Mutating a minibinder against UPF0102 protein GXZ75_09325

The target is UPF0102 protein GXZ75_09325, from Clostridia.

Target sequence: MTFTRLATGKKGEDEAVKELLRRGYHIITRNYRCRFGEIDIIGEKNHQLVFIEVKTRTTLAFGLPQENVNYRKQTKIRRVAQMYLVETRQFHRDISFCVVAVQLNREGKIINIEVIEEAF

Starting binder sequence: DLIRDMESIMEEVKRALRSNSSRKTIRQVIDKAIAILFYVLRVEDPSPEEKKEFKRLERELYRLLRELIEKAKDQGIGEEYKEVMEELEEEIEQ

Predicted structure:
Amino acid sequence: MTFTRLATGKKGEDEAVKELLRRGYHIITRNYRCRFGEIDIIGEKNHQLVFIEVKTRTTLAFGLPQENVNYRKQTKIRRVAQMYLVETRQFHRDISFCVVAVQLNREGKIINIEVIEEAF
Amino acid sequence: DLIRDMESIMEEVKRALRSNSSRKTIRQVIDKAIAILFYVLRVEDPSPEEKKEFKRLERELYRLLRELIEKAKDQGIGEEYKEVMEELEEEIEQ
């Protein structure tokens, strides 16, 4: 299941990029890492830097609550964003945080993509 | 120019302190202020003149930032910055 999970995660991220592009985002970089953690996608829309986490899930039952980025992860992503501003010297840029939820069926087919802007 | 950037961000903090800014705006200002403070604290081999100006500006900006975070508690903002603000304080006092 590890290789299946890796392939599913990459497919989820690739589909997230396609959806973001369709919504008018510009993709700056993917898989940005620093000592505080990592972020899946850094993009730009309306002159705002957007830090984007992709969550890929498989639902076996209907009606399950959507997963949110927990508080600890949110704090880590905010620290990563702060470091990105440091490294790129973009201290005047407004930033926001976005979650892209990718839902797969058992066959790994994407059945839904939800973009949650200003998620936290 | 880093000094100009610090002064610009300080003006954003002052503006947020004296107005009714949204939670989103307050968080953006806090995040930018934190970022530039860490950058300035880690500048390697500043000239004596730069070091003097950086020290003055970083202490002033940190003070303003603490004030903004304290005001922002009324809007439910602050807990997410506790650890990073402690880290900043330690570096500034060195």

All structures here, and all verdicts on whether a mutation strengthens, weakens or maintains binding, are computed rather than measured.

1. What happens when the starting binder, the first template, takes K to E at position 24 and A to I at position 35? Both sit in helix 2, where K24 forms a salt bridge with target E118 and A35 rests against target L85 and F91. Result: The variant ranks worse and is set aside. E24 only grazes target I95, while I35 adds contacts with target Q82 and V86, and binder I34 loses Q82. The larger side chain may crowd its neighbour, or an acid may be unwelcome near E118.

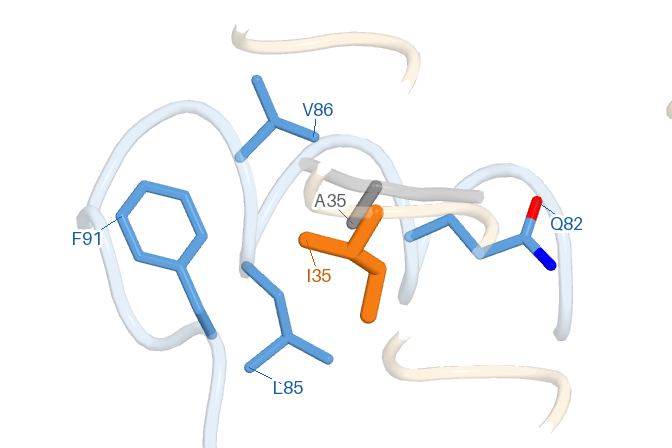
A to I at position 35, with the old side chain gray, the new one orange, and target Q82, L85, V86 and F91 blue. Throughout, dashed lines are the polar contacts of just the one model drawn; some don't hold up in repeat predictions, and the text doesn't count them.

2. How does the binder fare with Q to D at position 28 and E to Q at position 80? Q28, in helix 2, touches target D94 and hydrogen-bonds to the backbone of target I95. E80, in helix 4, bonds through its own backbone to target Y71. Result: It ranks lower than the template. Q80 lies against Y71 and hydrogen-bonds to it, but D28 merely brushes target Q82, and the binder's salt bridges to target D94 and E118 disappear. Replacing an amide with an acid beside the acidic D94 is a plausible cause.

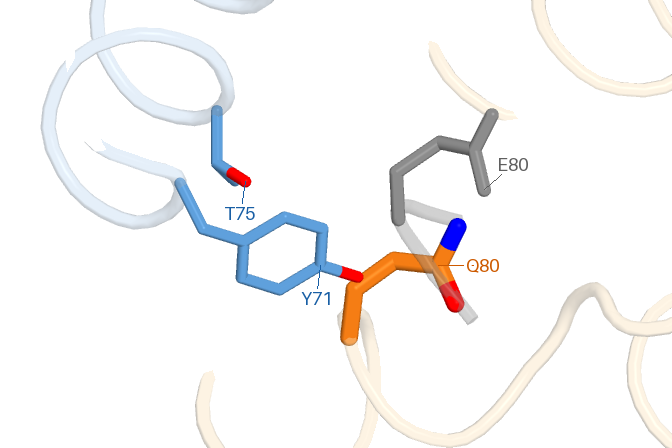
E to Q at position 80, with target Y71 and T75.

3. What follows from E to T at position 12 and E to F at position 87? E12, in helix 1, has no steady partner on the target, whereas E87, in helix 4, forms salt bridges with target R35 and R79. Result: This pair ranks far worse. The binder cannot be placed reliably, so there are no new contacts to read. Losing the acid that faces two arginines seems the likelier cause, though neither mutation is tested alone.

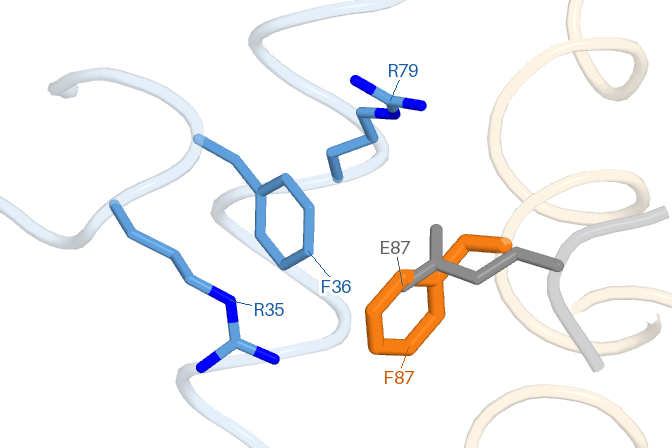
E to F at position 87, with target R35, F36 and R79.

4. What about K to P at position 32 with E to G at position 79? K32, in helix 2, lies along target F91 and H92 and pairs with target D94. Binder E79, in helix 4, hardly reaches target Y71. Result: The variant ranks lower. P32 keeps only a faint contact with F91, G79 stays marginal, and binder D31 loses its bonds to target R78 and Q82. Proline cannot form the salt bridge and may also distort the main binding helix.

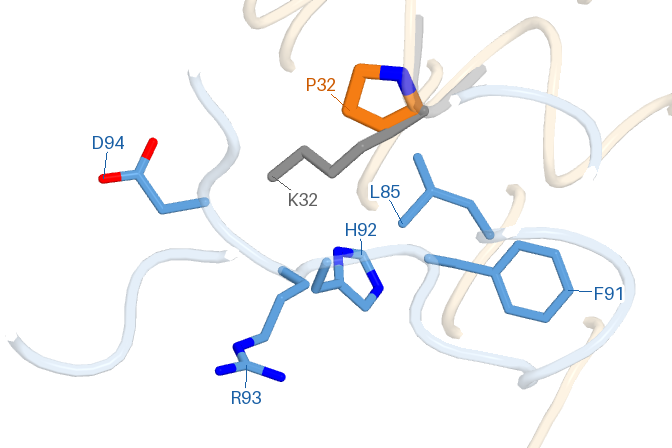
K to P at position 32, with target F91, H92 and D94.

5. How do I to V at position 36 and E to P at position 79 compare with the template? I36, in helix 2, leans on target F91, and E79 just skims target Y71. Result: Together they rank better, and the variant becomes the template. V36 still meets F91 and P79 still skims Y71, so the contacts do not explain the gain, and neither mutation can be credited alone.

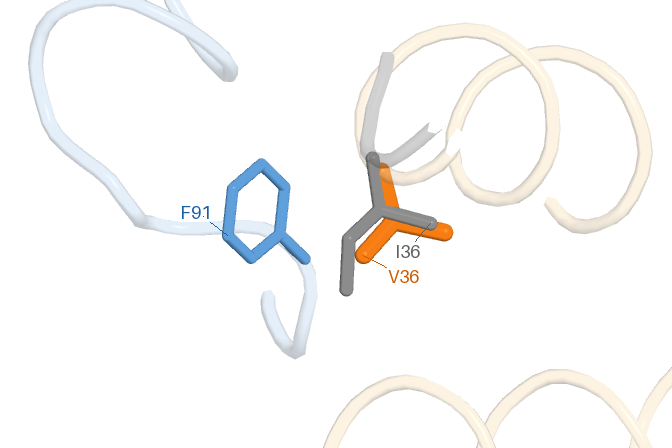
I to V at position 36, with target F91.

6. What does Q to N at position 28 do on its own? Q28 sits against target D94 and hydrogen-bonds to the backbone of target I95. Result: The variant ranks higher, and N28 is carried forward. Asparagine keeps both interactions with a side chain one carbon shorter. It may fit the gap more closely, or have less flexibility to give up when its amide meets the target's strand.

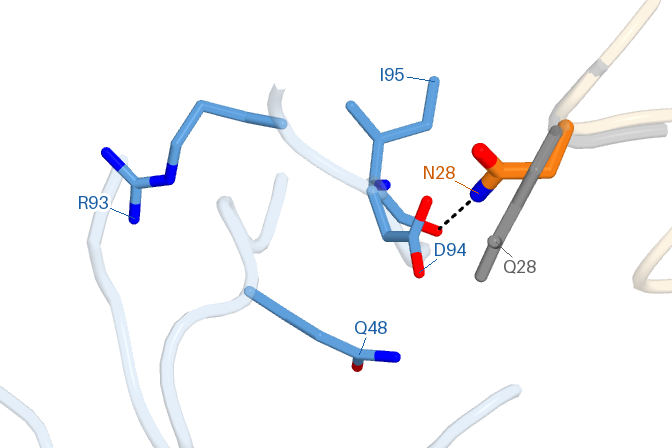
Q to N at position 28, with target R93, D94 and I95.

7. What comes of A to M at position 35 and P to N at position 79? A35 nestles against target L85 and F91, while P79 has only a light contact with target Y71. Result: The design ranks far lower than the template. No dependable model of the complex emerges. Methionine may be too large for the space alanine fills, as isoleucine may be in variant 1, but removing the proline could also matter.

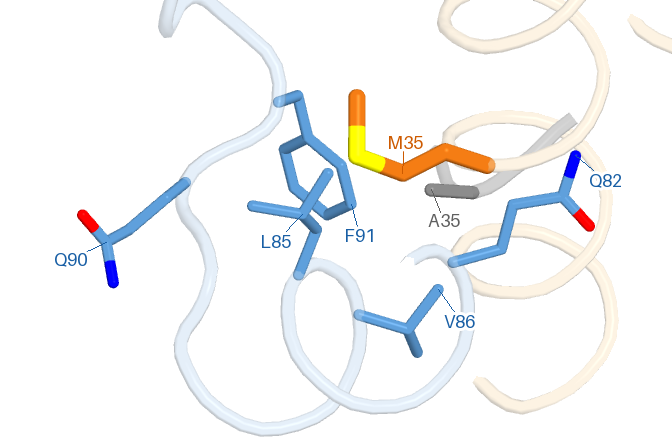
A to M at position 35, with target Q82, L85, V86 and F91.

8. What if the binder takes D to E at position 31 and K to R at position 32? In helix 2, D31 forms a salt bridge with target R78, hydrogen-bonds to target Q82 and touches target I95. K32 pairs with target D94. Result: The combination ranks worse. E31 keeps both polar bonds but no longer nestles against Q82. R32 bonds to the backbone of target F91 and R93, yet makes no salt bridge with D94. Both charges are preserved, so the cost probably lies in how the two longer side chains fit together.

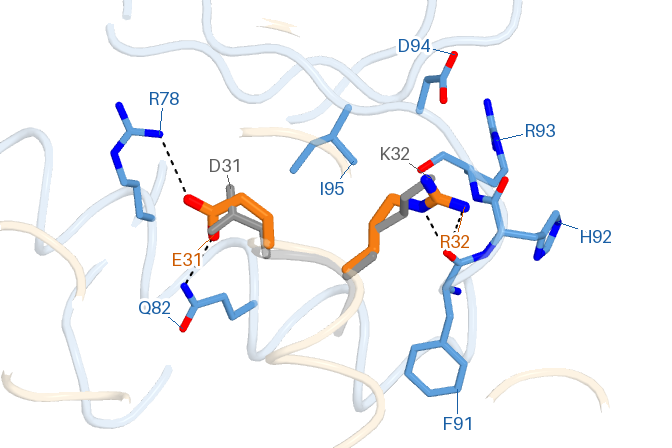
D to E at position 31 and K to R at position 32, with target R78, Q82, F91, R93 and D94.

9. Where do D to Y at position 5 and K to R at position 24 leave the design? In the template, D5 of helix 1 touches target F91, and K24 touches target E118. Result: It ranks far worse. Y5 hydrogen-bonds to the backbone of target F91 and H92, and R24 forms a salt bridge with E118, gains that do not account for the drop. Binder D31 loses its packing against target R78, which may signal an unfavorable shift of helix 2.

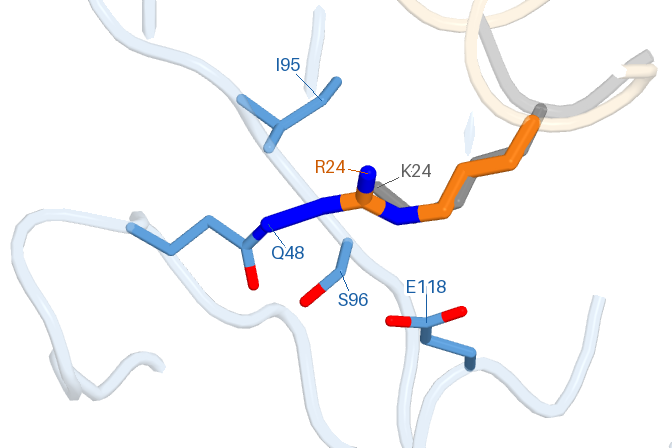
K to R at position 24, with target I95, S96 and E118.

10. What is the effect of N to L at position 28? N28 contacts target D94 and hydrogen-bonds to the backbone of target I95. Result: This single mutation ranks far lower. Leucine rests on I95 without the hydrogen bond, and binder D31 no longer fits closely against target R78 and I95. The two side chains are similar in size, which suggests that this stretch of target backbone needs a polar partner.

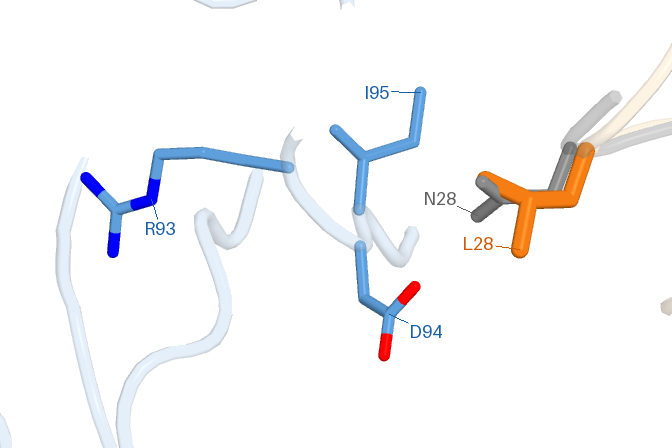
N to L at position 28, with target R93, D94 and I95.

11. How does E to Q at position 80 fare alone? In the current template, E80 lies against target Y71 and hydrogen-bonds to it through both backbone and side chain. Result: The variant ranks worse. Q80 retains the packing and the backbone bond but loses the side-chain bond, and binder D31 loses packing against target R78. A charged carboxylate is probably a better acceptor for the tyrosine hydroxyl than a neutral amide.

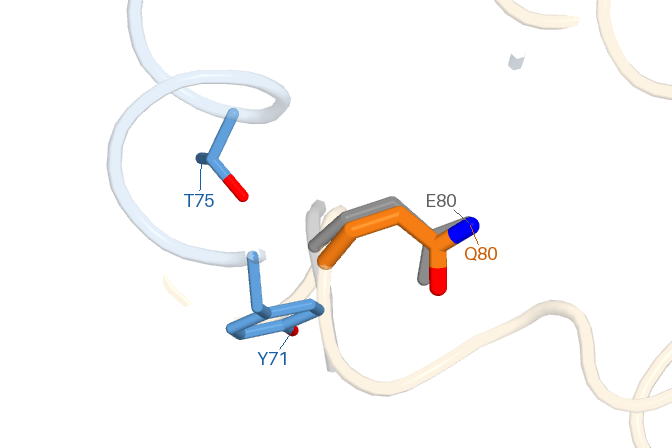
E to Q at position 80, with target Y71 and T75.

12. What happens with I to V at position 34? I34, in helix 2, rests against target Q82. Result: The two designs rank about the same, and the template keeps I34. Valine also reaches Q82, so the extra methyl group of isoleucine appears to contribute little.

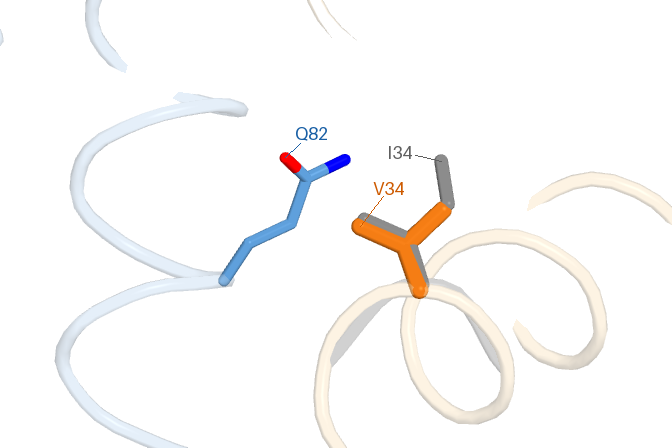
I to V at position 34, with target Q82.

13. What do R to H at position 27 and V to E at position 36 bring? R27, in helix 2, touches target R78, placing two positive charges close together. V36 leans on target F91. Result: The variant ranks far worse. H27 still touches R78, without the like-charge pairing, and E36 still meets F91. Setting an acid against a nonpolar ring may cost more than the eased repulsion returns, although the loss of R27 could contribute too.

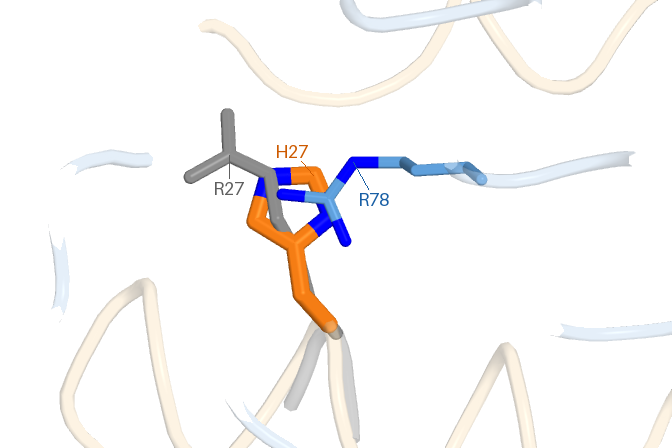
R to H at position 27, with target R78.

14. How does the design respond to E to N at position 83? Binder E83, in helix 4, makes only glancing contact with target R79. Result: It ranks roughly level with the template, which stays as it is. N83 has no lasting contact with the target, consistent with a peripheral position that adds little to predicted binding.

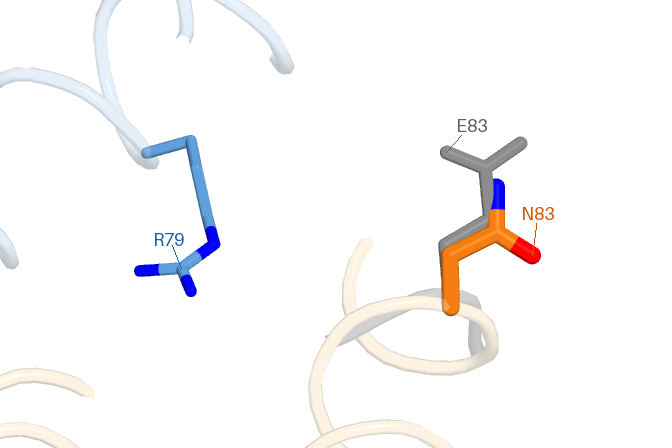
E to N at position 83, with target R79.

15. What about K to Q at position 24 together with K to R at position 32? K24 touches target E118, and K32 forms a salt bridge with target D94. Result: The variant ranks higher, and both mutations enter the template. Q24 only brushes target E118 and F120. R32 keeps the D94 salt bridge, lies against target H92 and R93, and hydrogen-bonds to the backbone of target F91 and R93. In variant 8, alongside E31, it makes those backbone bonds without the bridge. Holding both at once may explain the gain, though Q24 could share the credit.

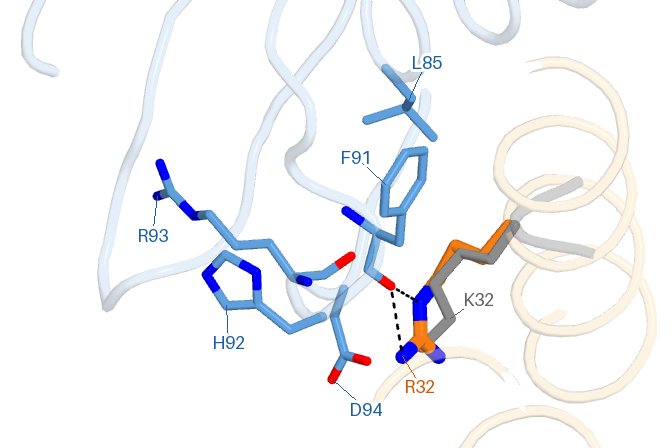
K to R at position 32, with target F91, H92, R93 and D94.

16. What follows from Q to G at position 24 and Y to W at position 81? Q24 lightly contacts target E118 and F120, and Y81, in helix 4, sits against target R78. Result: This pair ranks far lower. G24 has no steady contact, W81 scarcely reaches R78, and binder Y39 loses its hydrogen bond to target R89. Glycine may loosen helix 2, or the larger ring may fit poorly beside R78.

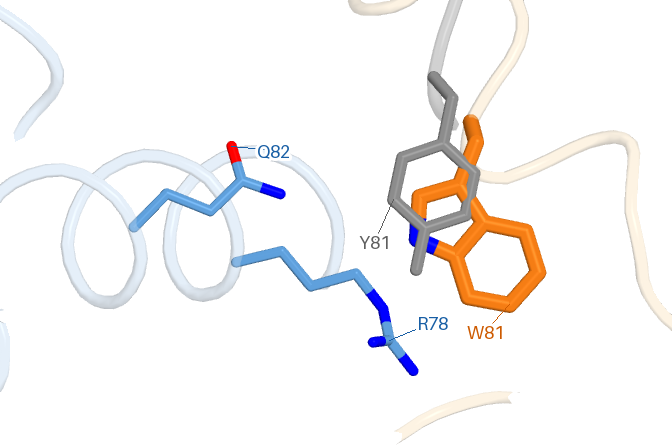
Y to W at position 81, with target R78 and Q82.

The best design overall is variant 15, which ranks far better than the start and has a confidently predicted interface. It carries K to Q at position 24, Q to N at position 28, K to R at position 32, I to V at position 36 and E to P at position 79.

Final binder sequence: DLIRDMESIMEEVKRALRSNSSRQTIRNVIDRAIAVLFYVLRVEDPSPEEKKEFKRLERELYRLLRELIEKAKDQGIGPEYKEVMEELEEEIEQ

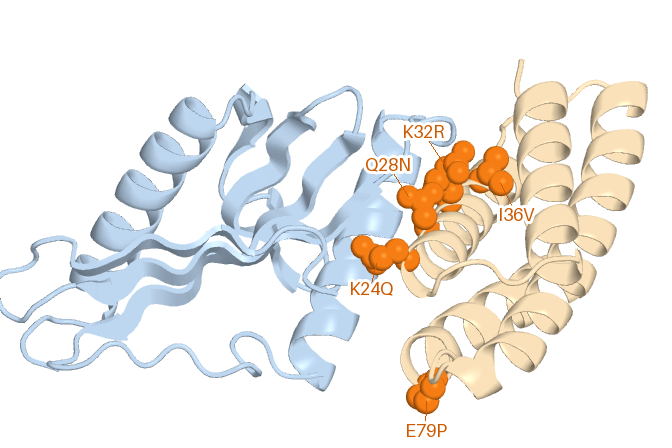
The whole final complex, with the target pale blue, the binder pale orange and the side chains that differ from the start as orange spheres.

What does this target want from a binder? The predictions favor an interface carried mainly by helix 2, with polar side chains of the proper reach. The clearest case is a short amide at position 28, bonding to the backbone of target I95. Aspartate at position 31 serves target R78 and Q82, and arginine at position 32 engages both target D94 and the loop backbone beside it. Further along, the favored design sets small nonpolar residues, A35 and V36, against the patch formed by target L85 and F91, while binder Y39 bonds to target R89. From helix 4, it offers E80 to target Y71, Y81 to target R78 and E87 to target R79. Valine at position 34 and asparagine at position 83 are tolerated, and position 24 does not need a positive charge.

The predictions disfavor leucine at position 28 and glutamine at position 80, each tested alone. Paired mutations suggest, less firmly, avoiding bulk at positions 35 and 81, acids at 28 and 36, a longer acid at 31, loss of the acid at 87, and proline or glycine in helix 2. Extra contacts alone do not ensure better predicted binding, particularly when existing ones are lost nearby.